How does a protein grip a surface crowded with negative charge? This site on acyl carrier protein is mostly helical and rich in glutamate, with only scattered nonpolar side chains. A binder, here a nanobody, has to cover that surface without stripping water from carboxylates it cannot pair with.

Target: MERAEIISQILAILEDVAEVSPEDVNENSVLMDDLDLSSMEILTIVADLEETFGLRIPEKELRNFVTIGDLVDYLAANAG

Starting nanobody: EVQLVESGGGLVQAGGSLRLSCVASGIHIEGRPLAWYRQPPGNERDWVATIHGALTVAADSVKGRFTVSRDNAKNTLYLQMNSLEPEDTATYYCWDRGDKIWGQGTLVTVSS

Folding the sequences together gives this model.
């Protein structure tokens, strides 16, 4: 799966869940610090990603998702 | 009820151009994340391009050849396809991320 497709899905989910403008975000953006996401918002985003990509993300992987790039790396390796 | 209806598909020679339309009803498309996907015969549905607000992004295989756009007044999403290749043969679908609704698709056949 192309990284650009994955990024476009993440940006849409971020706007929907947390009202984050897609123009203000890049792969280096830190989910909690830069985007001010709560743990609950991150869990909601992960659940939407699981549904979108038809996969399950083990809970142990959640601790590894610090930046948007971490999400993209995981999905690129595991969704396709 | 949200509905998406694609049109504009057909038979075209390699190197030709075609513009697909996706008319939406039940939602206003302005600003929404909308996408084009395509399903080649006997294959899975592949991402083509996304428009989200002012941002557009396209798959590497169509970059520079396909352009996604929208006309808010007509509530219509477009895909301009130039320099068509036989590998572009597929049923093309529009997709609304917000409600997770697919259109019914429009067939594009590119002959050599």
């Amino acid at each position: 799966m192309e990284r650009a497709e994955i990024i476009s899905q993440i940006l849409a989910i971020l706007e929907d869940v947390a009202e984050v403008s897609p123009e203000d975000v890049n792969e280096n953006s830190v989910l909690m610090d830069d985007l001010d996401l709560s743990s609950m918002e991150i869990l909601t985003i992960v659940a939407d990603l699981e549904e979108t990509f038809g996969l399950r993300i083990p809970e142990k992987e959640l601790r590894n998702f610090v930046t948007i790039g971490d999400l993209v790396d995981y999905l690129a390796a595991n969704a396709g | 009820e949200v509905q998406l209806v694609e049109s504009g598909g057909g038979l075209v020679q390699a190197g030709g151009s075609l513009r697909l339309s996706c008319v939406a009803s039940g939602i206003h498309i302005e600003g929404r994340p909308l996408a084009w996907y395509r399903q080649p015969p006997g294959n899975e549905r592949d991402w083509v391009a996304t428009i989200h607000g002012a941002l557009t992004v396209a798959a590497d295989s169509v970059k520079g050849r396909f352009t996604v756009s929208r006309d808010n007044a007509k509530n219509t999403l477009y895909l301009q396809m130039n320099s068509l290749e036989p590998e572009d043969t597929a049923t093309y679908y529009c997709w609304d991320r917000g409600d997770k609704i697919w259109g019914q698709g429009t067939l594009v056949t590119v002959s050599s």

All structures and effects on binding here come from prediction, not from laboratory tests. Residues are numbered sequentially along each chain, not by an antibody scheme. Each step mutates the template, meaning the best nanobody so far.

Problem: Is G53R/R97Y predicted to help or hurt?

Solution: It hurts badly. In the template's CDR3 loop, Arg97 hydrogen-bonds to target Gln9, lies against Ala12 and Ile13, and forms a salt bridge with Asp48. Binder Gly53 has no lasting contact. The variant cannot be placed reliably, so contacts cannot tell us which mutation is responsible.

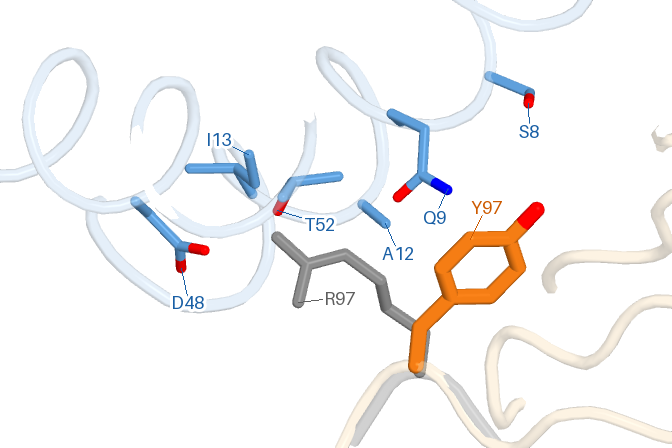
R97Y overlaid on the template's pose near target Gln9, Ala12 and Asp48, with the old side chain gray, the new one orange and target residues blue. Dashes in these pictures mark polar contacts in a single prediction; a bond that most other predictions lack is treated as absent in the text.

Problem: Does G53R/D99L enhance predicted binding?

Solution: No, it is greatly diminished, with no dependable pose. Neither original residue steadily touches the target. Both losses so far share G53R, hinting that CDR2 needs glycine's small size or flexibility.

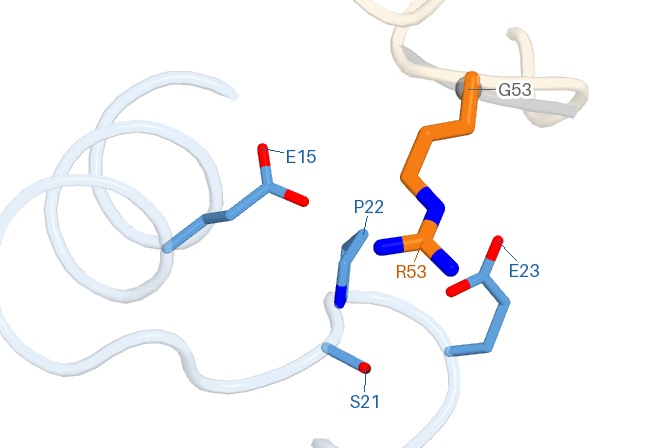
G53R overlaid on the template's pose near target Glu15, Pro22 and Glu23.

Problem: How does H52Y/A59K change modelled binding?

Solution: It erodes it severely, leaving the pose uncertain. Binder His52 sits among target Leu11, Ala12 and Pro22 and hydrogen-bonds to Glu15, an arrangement a longer tyrosine may not fit. Binder Ala59, which grazes target Glu2, could also matter.

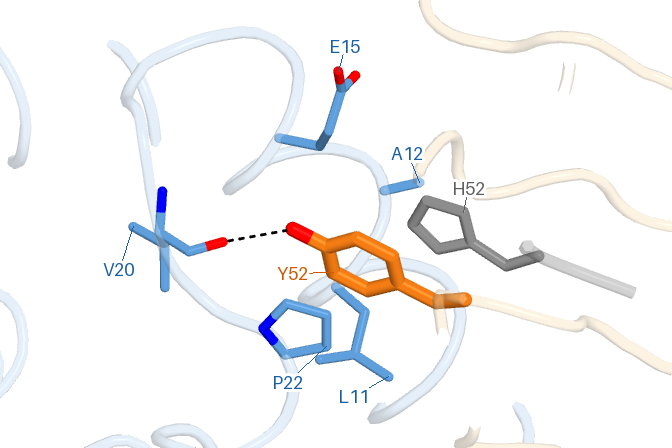
H52Y beside target Leu11, Ala12, Glu15 and Pro22.

Problem: Is V57H/R97A expected to bind worse?

Solution: Yes, far worse, with no settled placement. Alanine cannot reproduce binder Arg97's hydrogen bond or salt bridge, while histidine may crowd the spot where binder Val57 skims target Ala4 and Ser8.

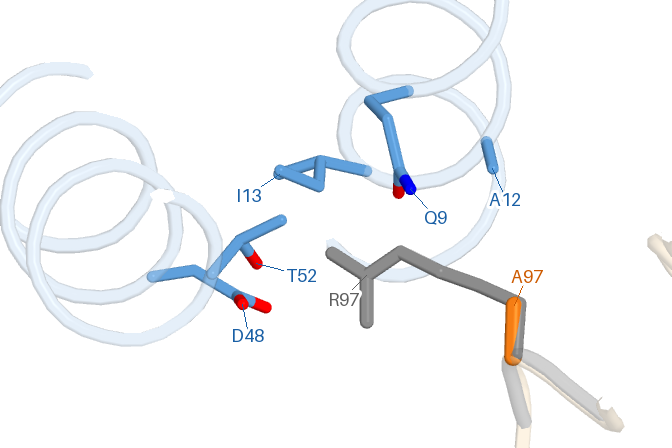
R97A overlaid on the template's pose near target Gln9, Ile13 and Asp48.

Problem: For A59Y/W95H, is predicted binding tighter, looser or the same?

Solution: Much looser, and the pose is unclear. Binder Trp95 rests on target Gln9, and histidine offers less surface to do so. Tyrosine's added bulk near target Glu2 is another possible cause.

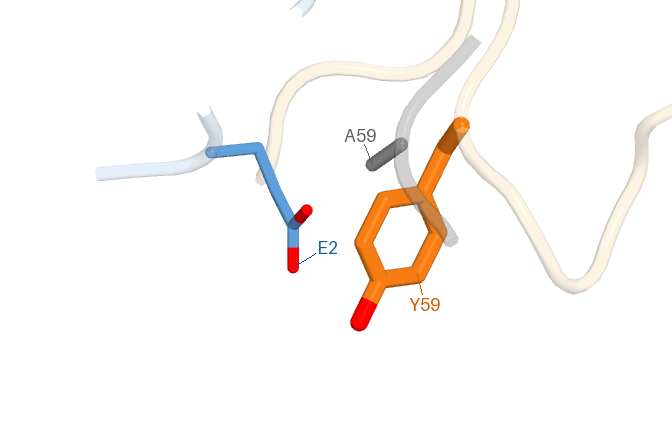
A59Y beside target Glu2.

Problem: Does R97Y/G98K help or hurt in the model?

Solution: It helps greatly, and this becomes the template. Binder Tyr97 lies across target Ser8, Gln9 and Ala12, giving up arginine's salt bridge. Binder Lys98 just reaches target Asp16, where glycine had no steady partner. Binder His52 and Trp95 lose their packing against target Ala12 and Gln9, respectively.

A flat ring plausibly suits this stretch of helix, while lysine keeps the loop's positive charge. Neither mutation is isolated, but the result casts further suspicion on G53R in the first step.

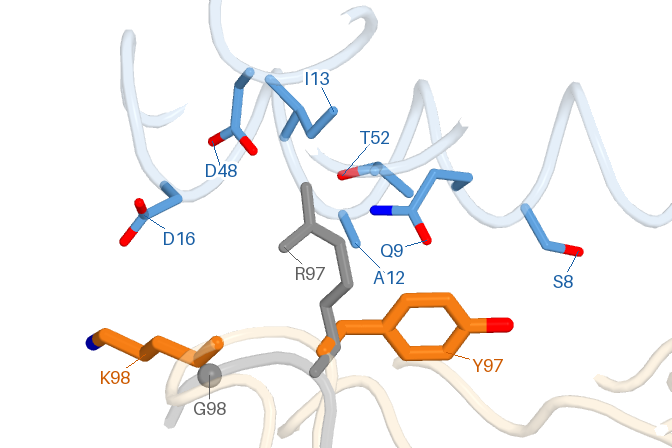
R97Y/G98K with target Ser8, Gln9, Ala12, Asp16 and Asp48.

Problem: Is computed binding enhanced by A59L/Y97N?

Solution: No, it is sharply diminished. Binder Asn97 hydrogen-bonds to target Gln9 but loses the ring's packing. Binder Leu59 presses against target Glu2, while binder Asp60 loses its packing and backbone hydrogen bond there. New packing by binder Tyr37, Trp47 and His52 apparently cannot compensate.

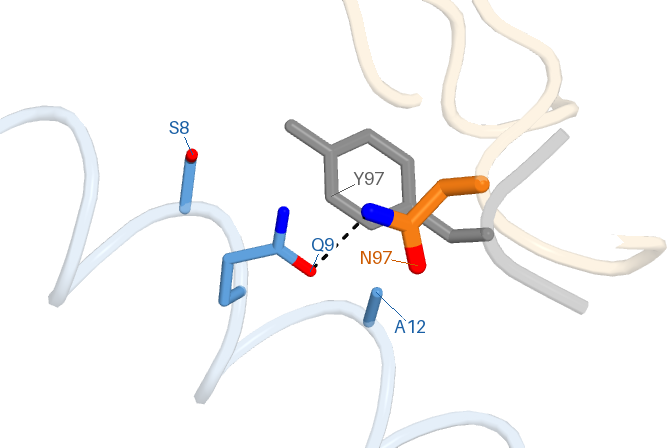
Y97N beside target Ser8, Gln9 and Ala12.

Problem: What does T50Q/K98A do to predicted binding?

Solution: It erodes it heavily, and no trustworthy pose emerges. Binder Thr50 fits against target Ser8, where glutamine may be too long. Alanine also removes a positive charge near target Asp16.

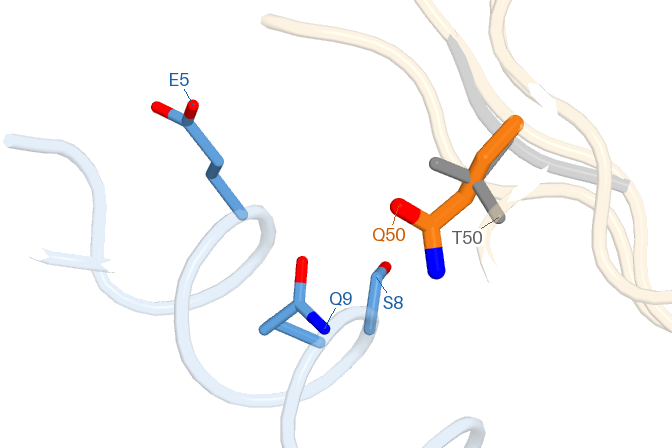
T50Q overlaid on the template's pose near target Glu5, Ser8 and Gln9.

Problem: Should we expect P33N/Y97H to bind worse?

Solution: Yes, much worse, with the placement unresolved. Binder Pro33 and Tyr97 both cover target Ala12, and more polar replacements are probably poorer partners for its methyl group.

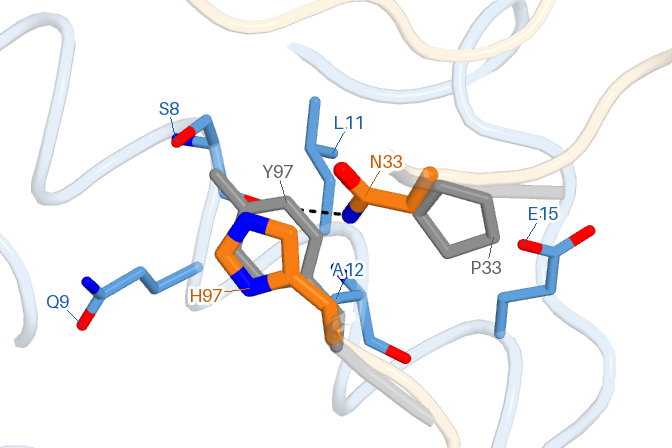
P33N/Y97H near target Ser8, Gln9, Ala12 and Glu15.

Problem: What is the computed verdict on A59N/K98Y: tighter, looser or the same?

Solution: Far looser, and in a different pose. Binder Asn59 has no steady contact, while Tyr98 meets target Ala47 and hydrogen-bonds to Glu50, instead of sitting by Asp16. These contacts belong to another arrangement, so they do not simply add to the template's.

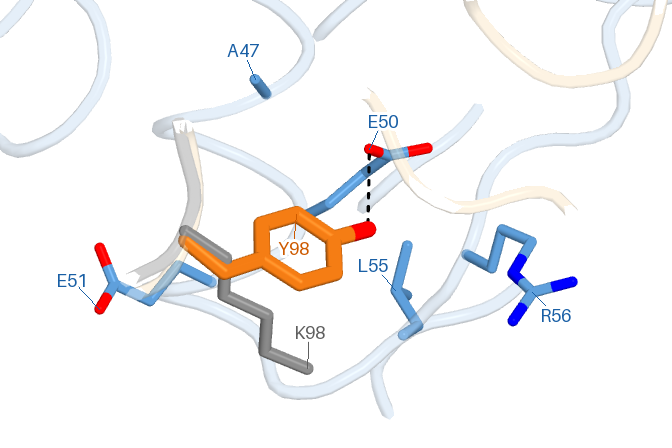
K98Y near target Ala47 and Glu50, with the template overlaid on the new pose.

Problem: Does A54S/V57N help or hurt predicted binding?

Solution: It helps, and both mutations join the template. Binder Ala54 had no stable contact, but Ser54 engages target Glu23 through backbone and side-chain hydrogen bonding. Binder Asn57 skims target Ala4 and Ser8, as valine did. Pairing a hydroxyl with a carboxylate looks the likelier explanation, though serine is not tested alone.

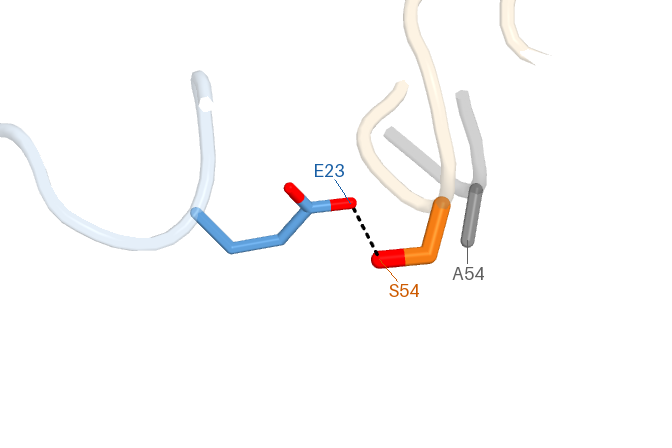
A54S beside target Glu23.

Problem: Does H52M/L55Y enhance modelled binding?

Solution: No, it falls steeply, without a reliable pose. Methionine cannot replace binder His52's hydrogen bond to target Glu15. Tyrosine may also be too large where binder Leu55 meets target Pro22 and Glu23.

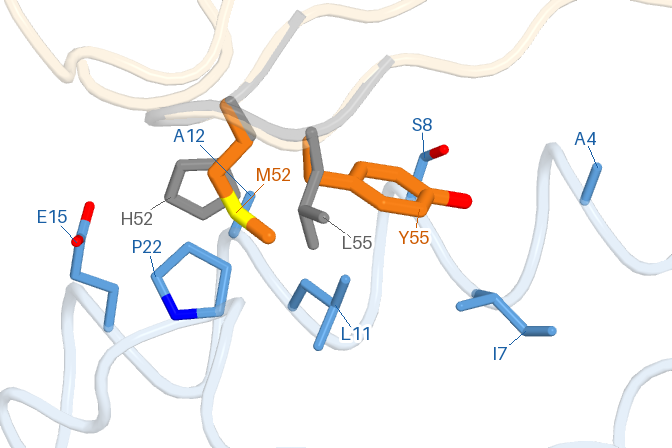
H52M/L55Y overlaid on the template's pose near target Leu11, Glu15 and Pro22.

Problem: How is L55W/A58Y predicted to change binding?

Solution: It erodes it greatly. Binder Trp55 keeps target Pro22 but trades Glu23 for Ser8 and Leu11, and binder Ser54 loses its backbone hydrogen bond to that glutamate. Binder Tyr58 merely brushes target Ala4 instead of Glu2. The added bulk seems to disturb CDR2's hold.

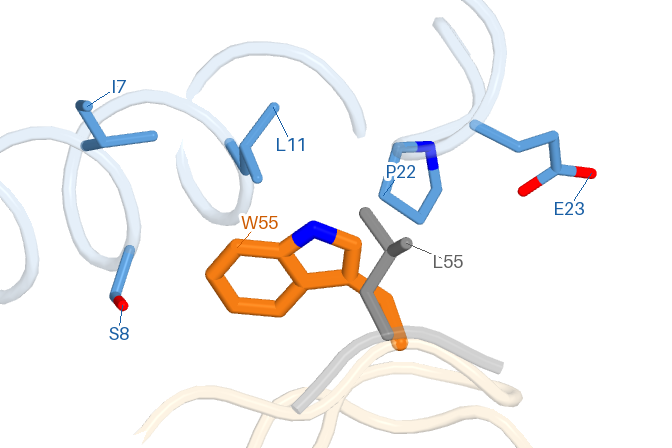
L55W among target Ser8, Leu11, Pro22 and Glu23.

Problem: Does H52V/K98H bind worse in the model?

Solution: Yes, far worse, and its position is uncertain. Valine is shorter than binder His52 and offers target Glu15 no side-chain donor. K98H probably also removes most of the positive charge near target Asp16.

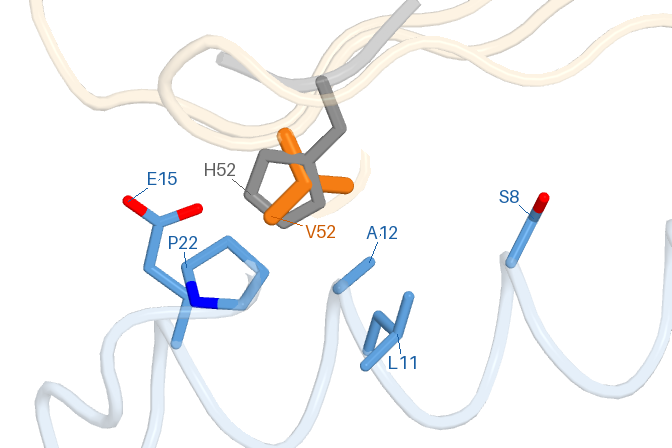
H52V near target Leu11, Glu15 and Pro22.

Problem: Is R32H/L55W predicted to bind more tightly, more loosely or the same?

Solution: Much more loosely, with no clear pose. Tryptophan again replaces binder Leu55 beside target Pro22. Binder Arg32 has no persistent contact, though its charge could attract this acidic target from a distance.

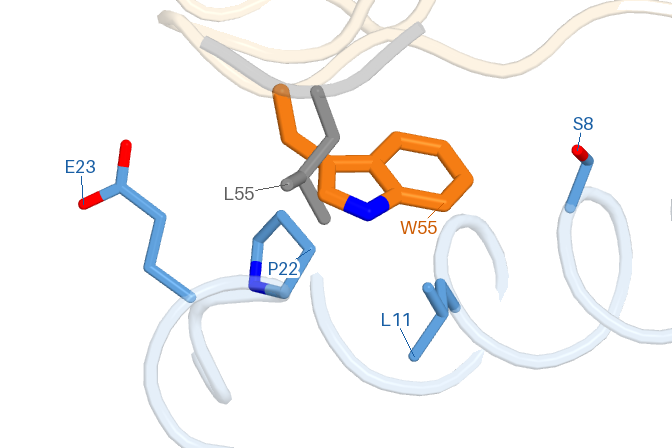
L55W near target Leu11, Pro22 and Glu23.

Problem: Is H52I/Y97F expected to help or hurt?

Solution: It hurts severely, and the complex is poorly defined. Phenylalanine keeps a ring for target Gln9 and Ala12, so suspicion falls on isoleucine, whose side chain cannot hydrogen-bond to target Glu15. The missing tyrosine hydroxyl may matter too.

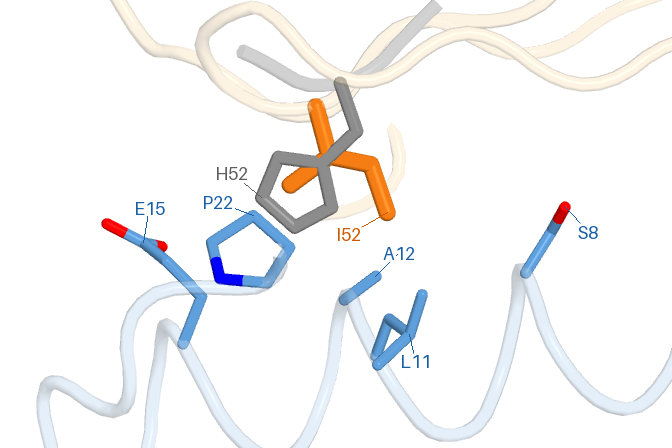
H52I near target Leu11, Glu15 and Pro22.

Problem: Is predicted binding enhanced by P33S/L55W?

Solution: No, it is strongly diminished, with no credible placement. Serine replaces the proline ring covering target Ala12. L55W has now accompanied losses with several different partners, suggesting that tryptophan itself fits poorly.

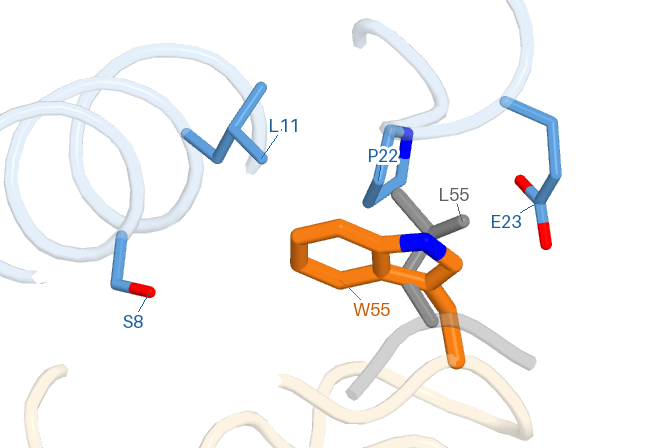
L55W beside target Ser8, Pro22 and Glu23.

Problem: How does L55N/Y97L alter computed binding?

Solution: It erodes it, though not drastically. Binder Asn55 only grazes target Pro22 and Glu23, while binder Leu97 covers target Ser8, Gln9 and Ala12. In the binder, Tyr37 and Trp47 gain packing, Asp60 loses some, and Lys98 forms a salt bridge with target Asp16. Keeping nonpolar cover on the helix may soften the loss.

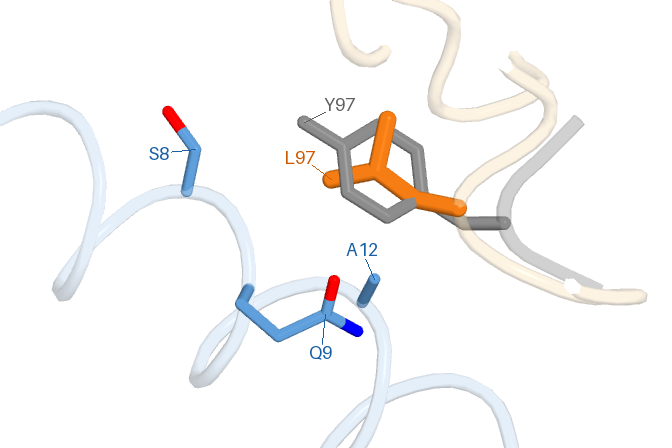
Y97L beside target Ser8, Gln9 and Ala12.

Problem: Is H52L/A59N predicted to bind worse?

Solution: Yes, much worse, with no convincing pose. Leucine lacks binder His52's ability to hydrogen-bond to target Glu15. A59N, near target Glu2, also features in an earlier loss, so the cause remains ambiguous.

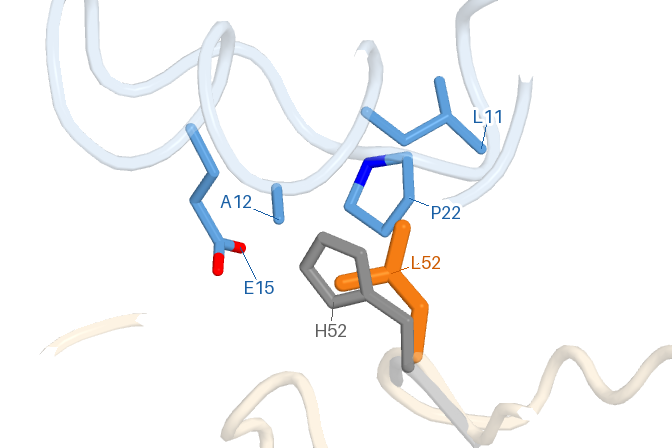
H52L overlaid on the template's pose near target Leu11, Glu15 and Pro22.

The best design carries A54S/V57N/R97Y/G98K. It has a confidently modelled interface and is predicted to bind far better than the starting nanobody.

Final sequence: EVQLVESGGGLVQAGGSLRLSCVASGIHIEGRPLAWYRQPPGNERDWVATIHGSLTNAADSVKGRFTVSRDNAKNTLYLQMNSLEPEDTATYYCWDYKDKIWGQGTLVTVSS

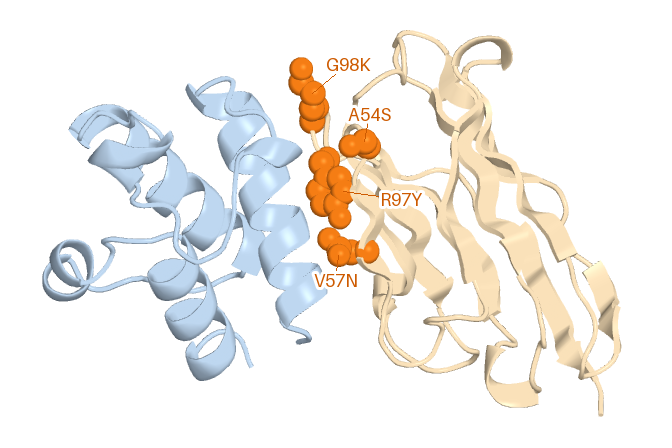
The final complex, with the target pale blue, the binder pale orange and the mutated side chains as orange spheres.

The predictions favor a binder that covers the target's small nonpolar patches and offers hydrogen bonds to the glutamates around them. Binder position 97 does best as a tyrosine over target Gln9 and Ala12, together with lysine at binder position 98. In CDR2, they favor His52 for target Leu11, Glu15 and Pro22, a small donor such as Ser54 for target Glu23, and the medium-sized, nonpolar Leu55 against target Pro22. Binder Asn57 arrives with the serine and makes only light contact.

The rest of the modelled interface is worth keeping: binder Pro33 on target Ala12, Thr50 on target Ser8, and the framework residues Tyr37, Trp47 and Asp60 around target Glu2, Ala4 and Glu5.

In the binder, the predictions disfavor replacing His52 or Ala59, arginine at 53, large aromatics at 55, and alanine, asparagine or histidine at 97. Because every step pairs its mutations, these single-position preferences remain inferences.